# Mutating a minibinder against a DUF6869 protein

The surface covered by this 63-residue minibinder was a stretch of helix and adjoining loops on a DUF6869 domain-containing protein from Gammaproteobacteria. It offered a mixture of aliphatic, aromatic and charged side chains, which the binder faced mainly with its fourth helix.

Target sequence: MENNSYKIKTDELSKEWIEAYTNEESNDVDLHWAIEYVIELAYKSNYDELWKFIKHTYQQDILQKIISILAAGPMEDLLLKAGEQYIDDIKELARKYPKFNYLLGGVWQNYISADVWMRVLKARNEAW

Starting binder: MKKVEEFLSPETYEYIKSLNPEIGDHFLDFYNKFVNGEMDEEEVDAMYEKMKIAVRKAEKRAQ

Every structure and effect described here came from computation, and none was measured. All mutations were in the binder, and each variant was built on the best design so far and compared with it.

## Isoleucine 53 to histidine

This mutation was predicted to destabilize the complex greatly. Ile53, in helix 4, had rested against the target's Ile69 and Ala72, while histidine reached only Ala72. A flat, polar ring was probably a poor match for these aliphatic neighbours.

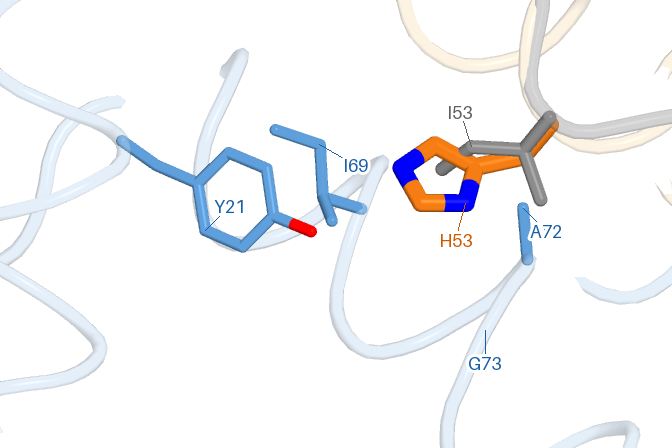
Isoleucine 53 to histidine near the target's Ile69 and Ala72, with the old side chain gray, the new one orange and target residues blue. In every panel, a dashed line is a polar contact in that particular model; the description keeps to bonds found in a majority of the models.

## Glutamate 49 to alanine, lysine 50 to alanine, arginine 61 to isoleucine

Computed binding went down. The new residues at 49 and 61 kept their contacts, but Ala50 retained only the target's Trp108, losing Ala72 and the backbone hydrogen bonds to Gly106 and Trp128. That loss was the likeliest cause, though the mutations were not separated.

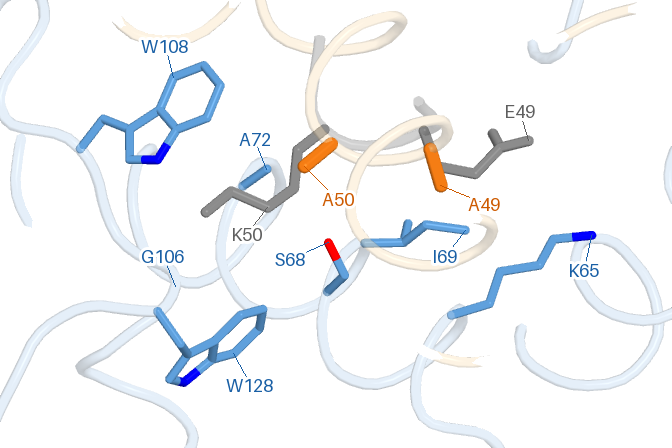
Lysine 50 and glutamate 49 to alanine, with the target's Lys65, Ile69, Gly106 and Trp108.

## Isoleucine 53 to valine

Valine was predicted to stabilize the complex and was carried forward. One carbon smaller, it still touched the target's Ile69 and Ala72, perhaps letting the helix settle more comfortably. The binder's Asn20 also switched its hydrogen bond from the target's Tyr111 to Asn110.

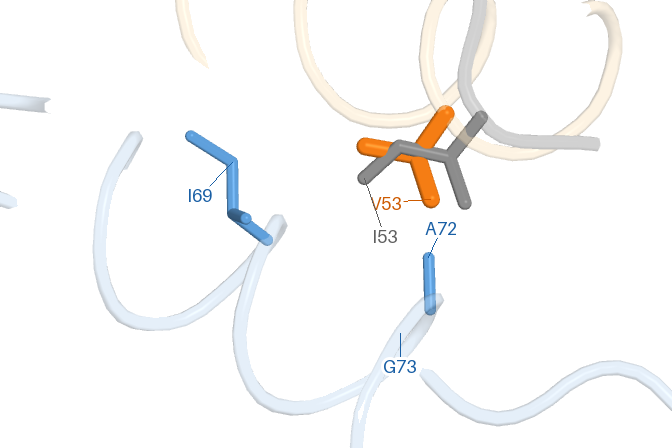
Isoleucine 53 to valine beside the target's Ile69, Ala72 and Gly73.

## Glutamate 42 to glutamine, valine 53 to lysine, alanine 54 to glycine

Computed binding fell sharply, and the binder could no longer be placed reliably. The original residues had touched the target's Gln64, Ile69, Ala72 and Trp108. A charge at a hydrophobic contact and a helix-weakening glycine were both plausible causes.

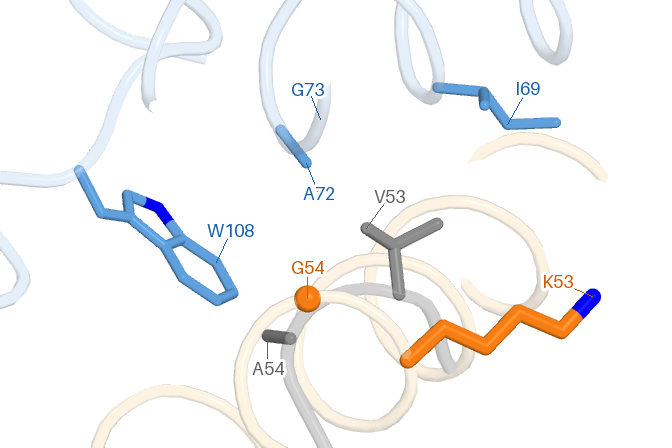
Valine 53 to lysine and alanine 54 to glycine, laid onto the earlier design's pose near the target's Ile69, Ala72 and Trp108.

## Isoleucine 23 to tyrosine

This variant was predicted to destabilize the complex. Ile23, in helix 3, had only grazed the target's Asn110, whereas tyrosine hydrogen-bonded to it and also lay against Trp108. The added contacts did not explain the decline.

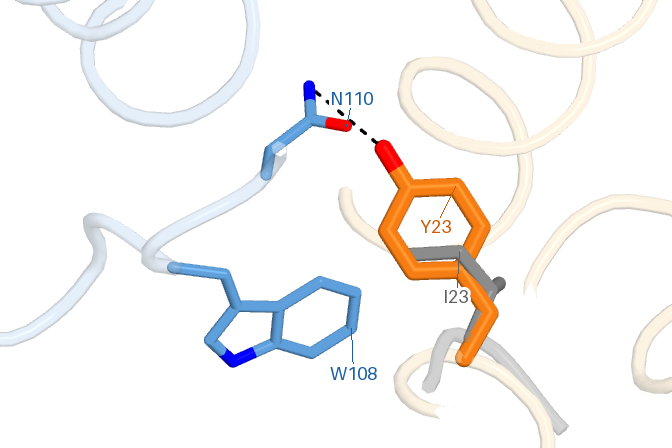
Isoleucine 23 to tyrosine next to the target's Trp108 and Asn110.

## Glutamate 42 to threonine, glutamate 49 to asparagine, lysine 57 to asparagine

Together these lowered computed binding, and the binder shifted position. Thr42 lost the target's Gln64, while Asn49 kept its neighbours. Asn57 preserved a hydrogen bond to the target's Ala72 backbone but, being neutral, gave up the salt bridges to Glu76 and Asp77, which may have contributed.

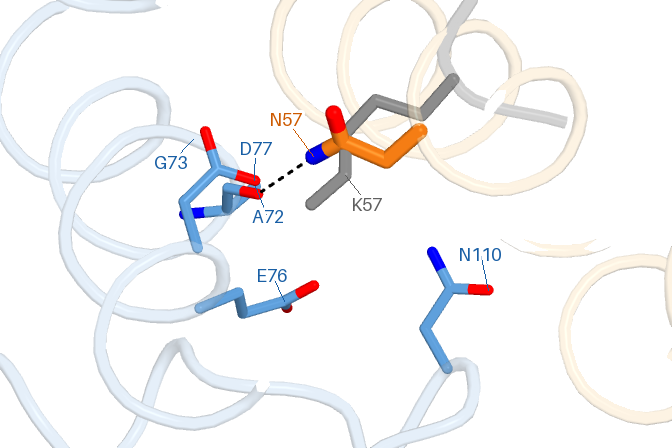
Lysine 57 to asparagine near the target's Ala72, Glu76 and Asp77.

## Glutamate 49 to alanine

On its own, this mutation raised computed binding and was kept. Alanine touched the target's Lys65 and Ile69 just as glutamate had, and the binder's Lys50 regained contact with the target's Ala72. A small, helix-favouring residue probably suited this spot better than a long polar one.

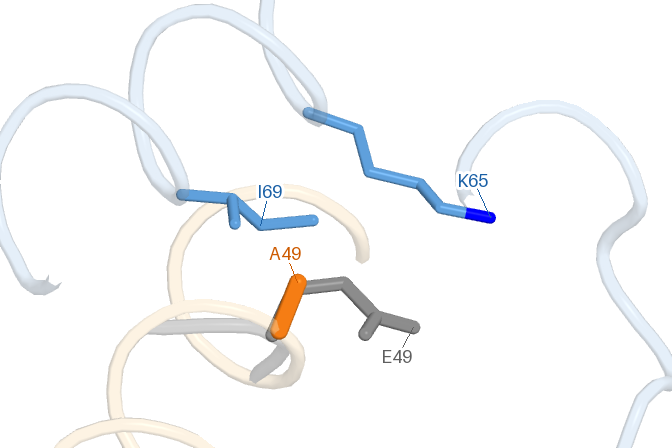
Glutamate 49 to alanine against the target's Lys65 and Ile69.

## Histidine 26 to tryptophan

The prediction was a much less stable complex. Both rings lay against the target's Trp108, but the binder's Glu22 lost its hydrogen bonds to the backbone of the target's Gln109 and Asn110. The larger ring may have pushed helix 3 away from that loop.

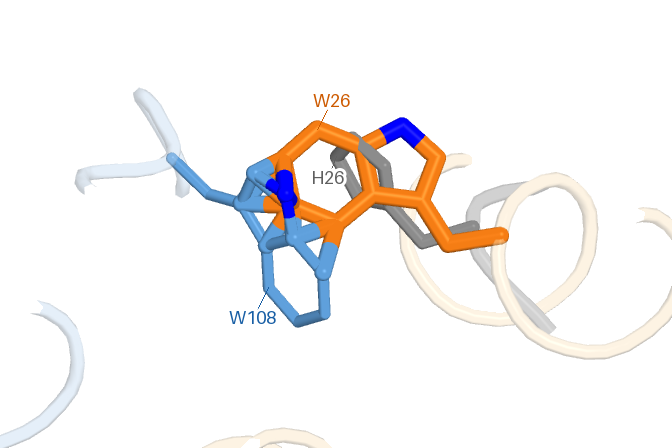
Histidine 26 to tryptophan beside the target's Trp108.

## Lysine 50 to arginine

Computed binding was about the same, so lysine stayed. Arginine kept the hydrogen bond to the target's Gly106 backbone and added a salt bridge to Glu76. The binder's Met47 lost contact with the target's Trp108, possibly offsetting that gain.

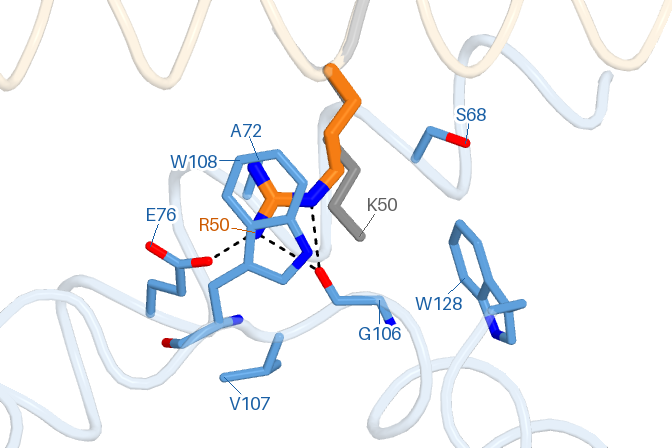
Lysine 50 to arginine among the target's Ala72, Glu76, Gly106 and Trp108.

## Glutamate 43 to alanine

Predicted stability was essentially unchanged, and the mutation was not kept. Although position 43 lay in helix 4, neither side chain made a lasting contact with the target.

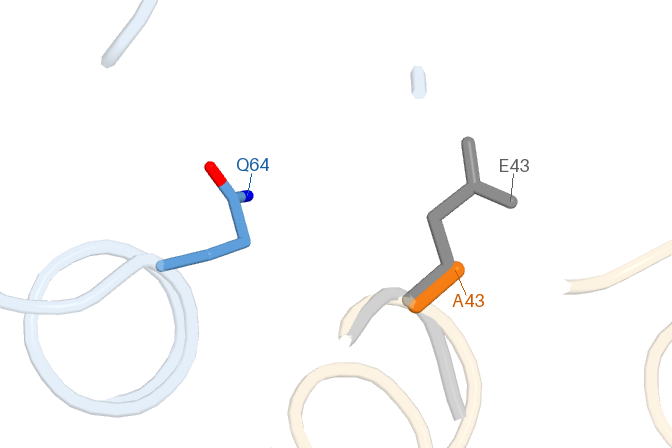
Glutamate 43 to alanine, with the target's Gln64.

## Alanine 46 to aspartate

Aspartate sent computed binding far down. Alanine had sat against the target's Gln64, while aspartate touched Lys65 instead, without a salt bridge. Confining a carboxylate in a tight spot was probably costly, and aspartate also favours helices less.

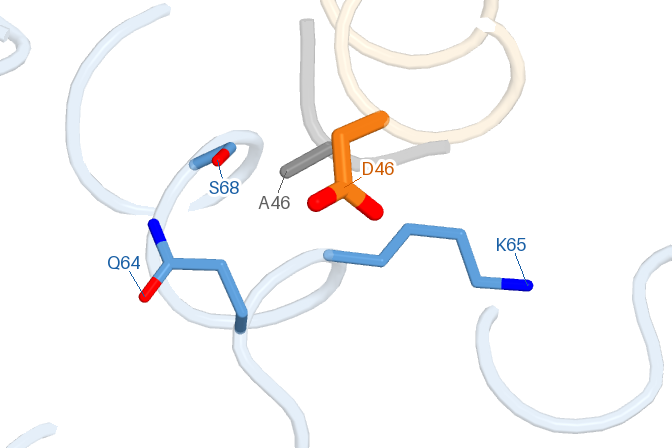
Alanine 46 to aspartate near the target's Gln64, Lys65 and Ser68.

## Valine 53 to alanine

This mutation was predicted to destabilize the complex severely. Alanine still touched the target's Ile69 but no longer reached Ala72. Removing two methyl groups likely left the hydrophobic contact underfilled.

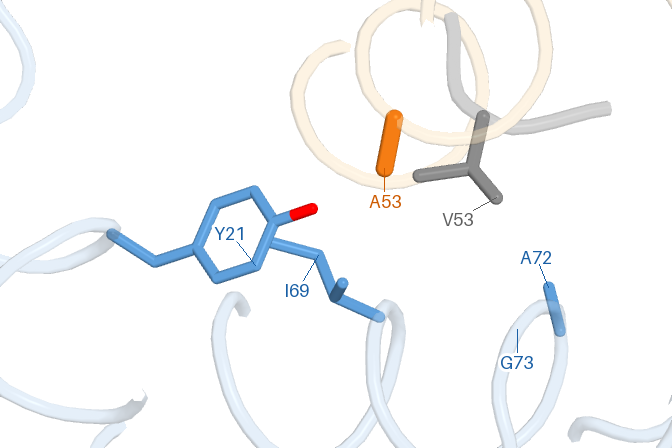
Valine 53 to alanine beside the target's Ile69 and Ala72.

## Valine 53 to tyrosine

With tyrosine, computed binding dropped steeply. The ring kept the target's Ile69 and reached Tyr21 and Gly73, but lost Ala72. Like histidine and alanine, it failed to hold Ile69 and Ala72 together, suggesting that shape mattered more than reach.

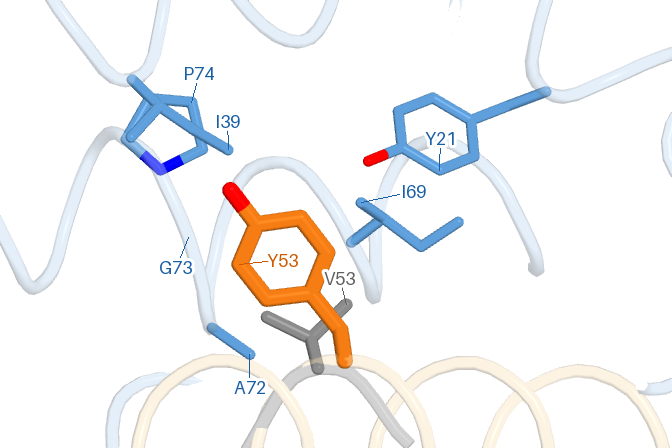
Tyrosine in place of valine 53, among the target's Tyr21, Ile69, Ala72 and Gly73.

## Asparagine 20 to tyrosine, glutamate 22 to leucine, lysine 57 to asparagine

The combination was predicted to destabilize the complex greatly. Tyr20 stayed against the target's Asn110 and Tyr111, but Leu22 could not replace glutamate's hydrogen bonds to the backbone of Gln109 and Asn110. Asn57 again lacked both salt bridges. Either polar loss could have mattered.

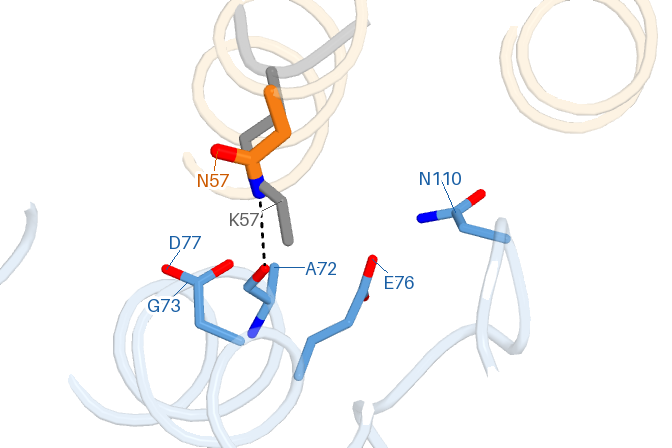
Lysine 57 to asparagine, with the target's Glu76, Asp77 and Asn110.

## Aspartate 45 to glutamate, lysine 50 to arginine, alanine 54 to serine

Computed binding went up, and all three mutations were carried forward. Glu45 leaned on the target's Lys65, which aspartate had only brushed, despite approaching the like-charged Glu24. Arg50 added contact with the target's Ser68 and a salt bridge to Glu76, and Ser54 remained against Trp108. Arginine alone had made little difference, so the gain probably involved one or both of the others.

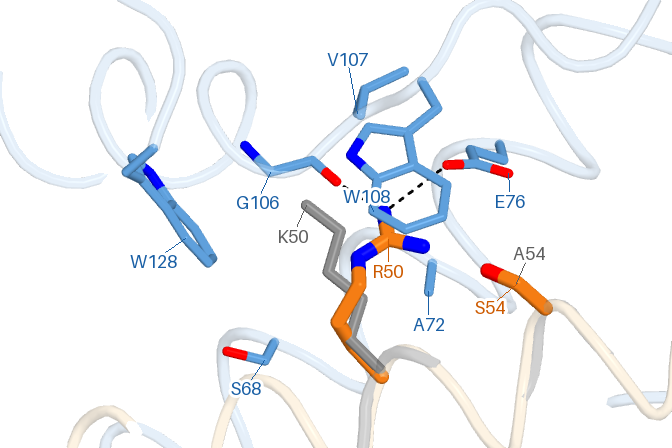
Lysine 50 to arginine and alanine 54 to serine near the target's Ser68, Glu76 and Trp108.

## Valine 44 to isoleucine

This swap left computed binding about level and was not retained. Neither residue engaged the target consistently, so the extra carbon apparently added nothing to the interface.

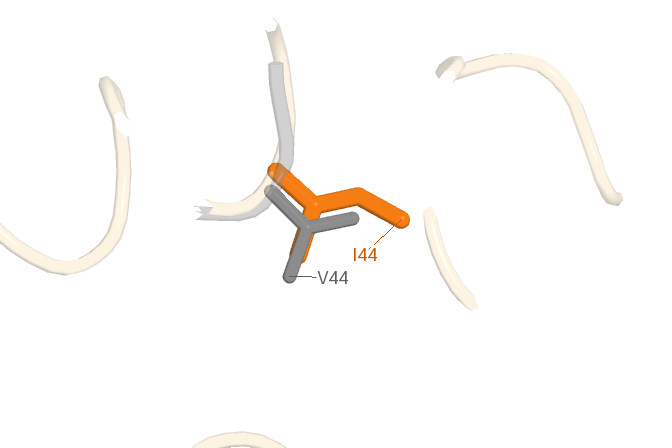
Valine 44 to isoleucine, with no target residue close enough to be drawn.

## Alanine 49 to glutamine

Glutamine was predicted to destabilize the complex. It touched the target's Lys65 and Ile69, as alanine had, while the binder's Glu22 stopped resting on the target's Gln109. Because glutamine is neutral, the result suggested that size or polarity, beyond charge, counted against glutamate here.

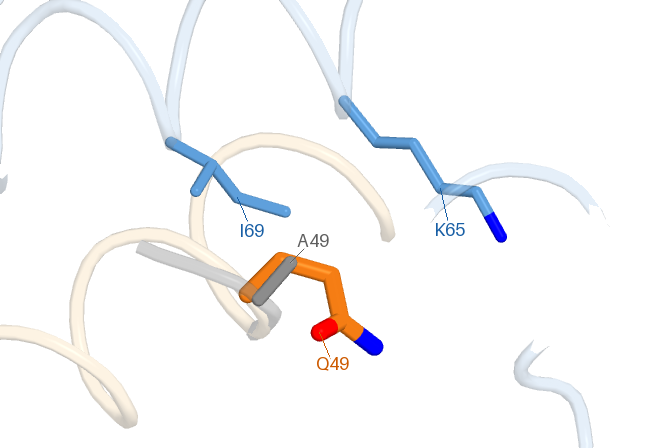
Alanine 49 to glutamine against the target's Lys65 and Ile69.

## Glutamate 5 to isoleucine, proline 10 to glutamate, alanine 49 to glutamate

Computed binding declined. Positions 5 and 10, in helices 1 and 2, stayed clear of the target, and Glu49 again met its Lys65 and Ile69. Undoing the earlier alanine mutation was the likeliest cause, though effects on the binder's fold could not be excluded.

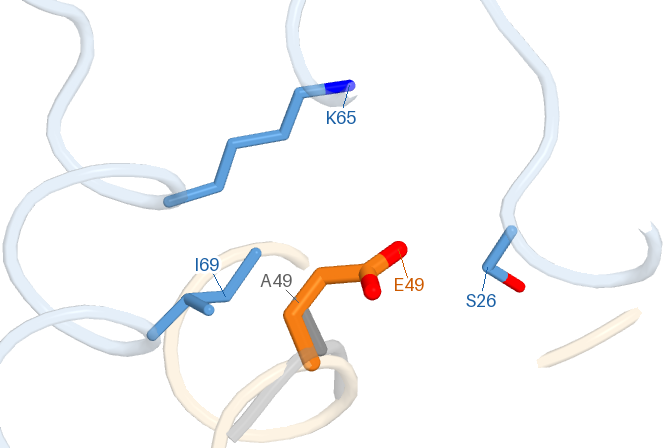
Alanine 49 to glutamate near the target's Ser26, Lys65 and Ile69.

## What this target wants from a binder

The best design overall carried aspartate 45 to glutamate, glutamate 49 to alanine, lysine 50 to arginine, isoleucine 53 to valine and alanine 54 to serine. Its modelled interface was confident, and its computed binding was far above the starting design's.

Final binder: MKKVEEFLSPETYEYIKSLNPEIGDHFLDFYNKFVNGEMDEEEVEAMYARMKVSVRKAEKRAQ

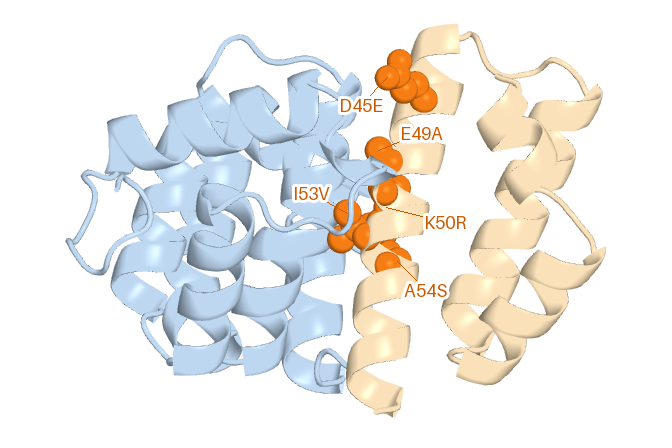
The whole final complex, with the target pale blue, the binder pale orange and side chains that differ from the start as orange spheres.

The predictions favoured a close fit along helix 4. Binder position 53 needed a compact, branched hydrophobic residue spanning the target's Ile69 and Ala72, with valine ahead of isoleucine. Positions 46 and 49 did best with alanine, facing the target's Gln64, Lys65 and Ile69.

Long, positive side chains appeared to suit binder positions 50 and 57, where they reached the target's backbone and its acidic Glu76 and Asp77, although they were removed only alongside other mutations. The target's Trp108 was surrounded by the binder's Ile23, His26, Arg50, Met51 and Ser54, while the binder's Glu22 hydrogen-bonded to the adjoining loop.

The predictions argued against larger aromatics at binder positions 23, 26 and 53, aspartate at 46, long polar residues at 49, and trimming position 53 to alanine.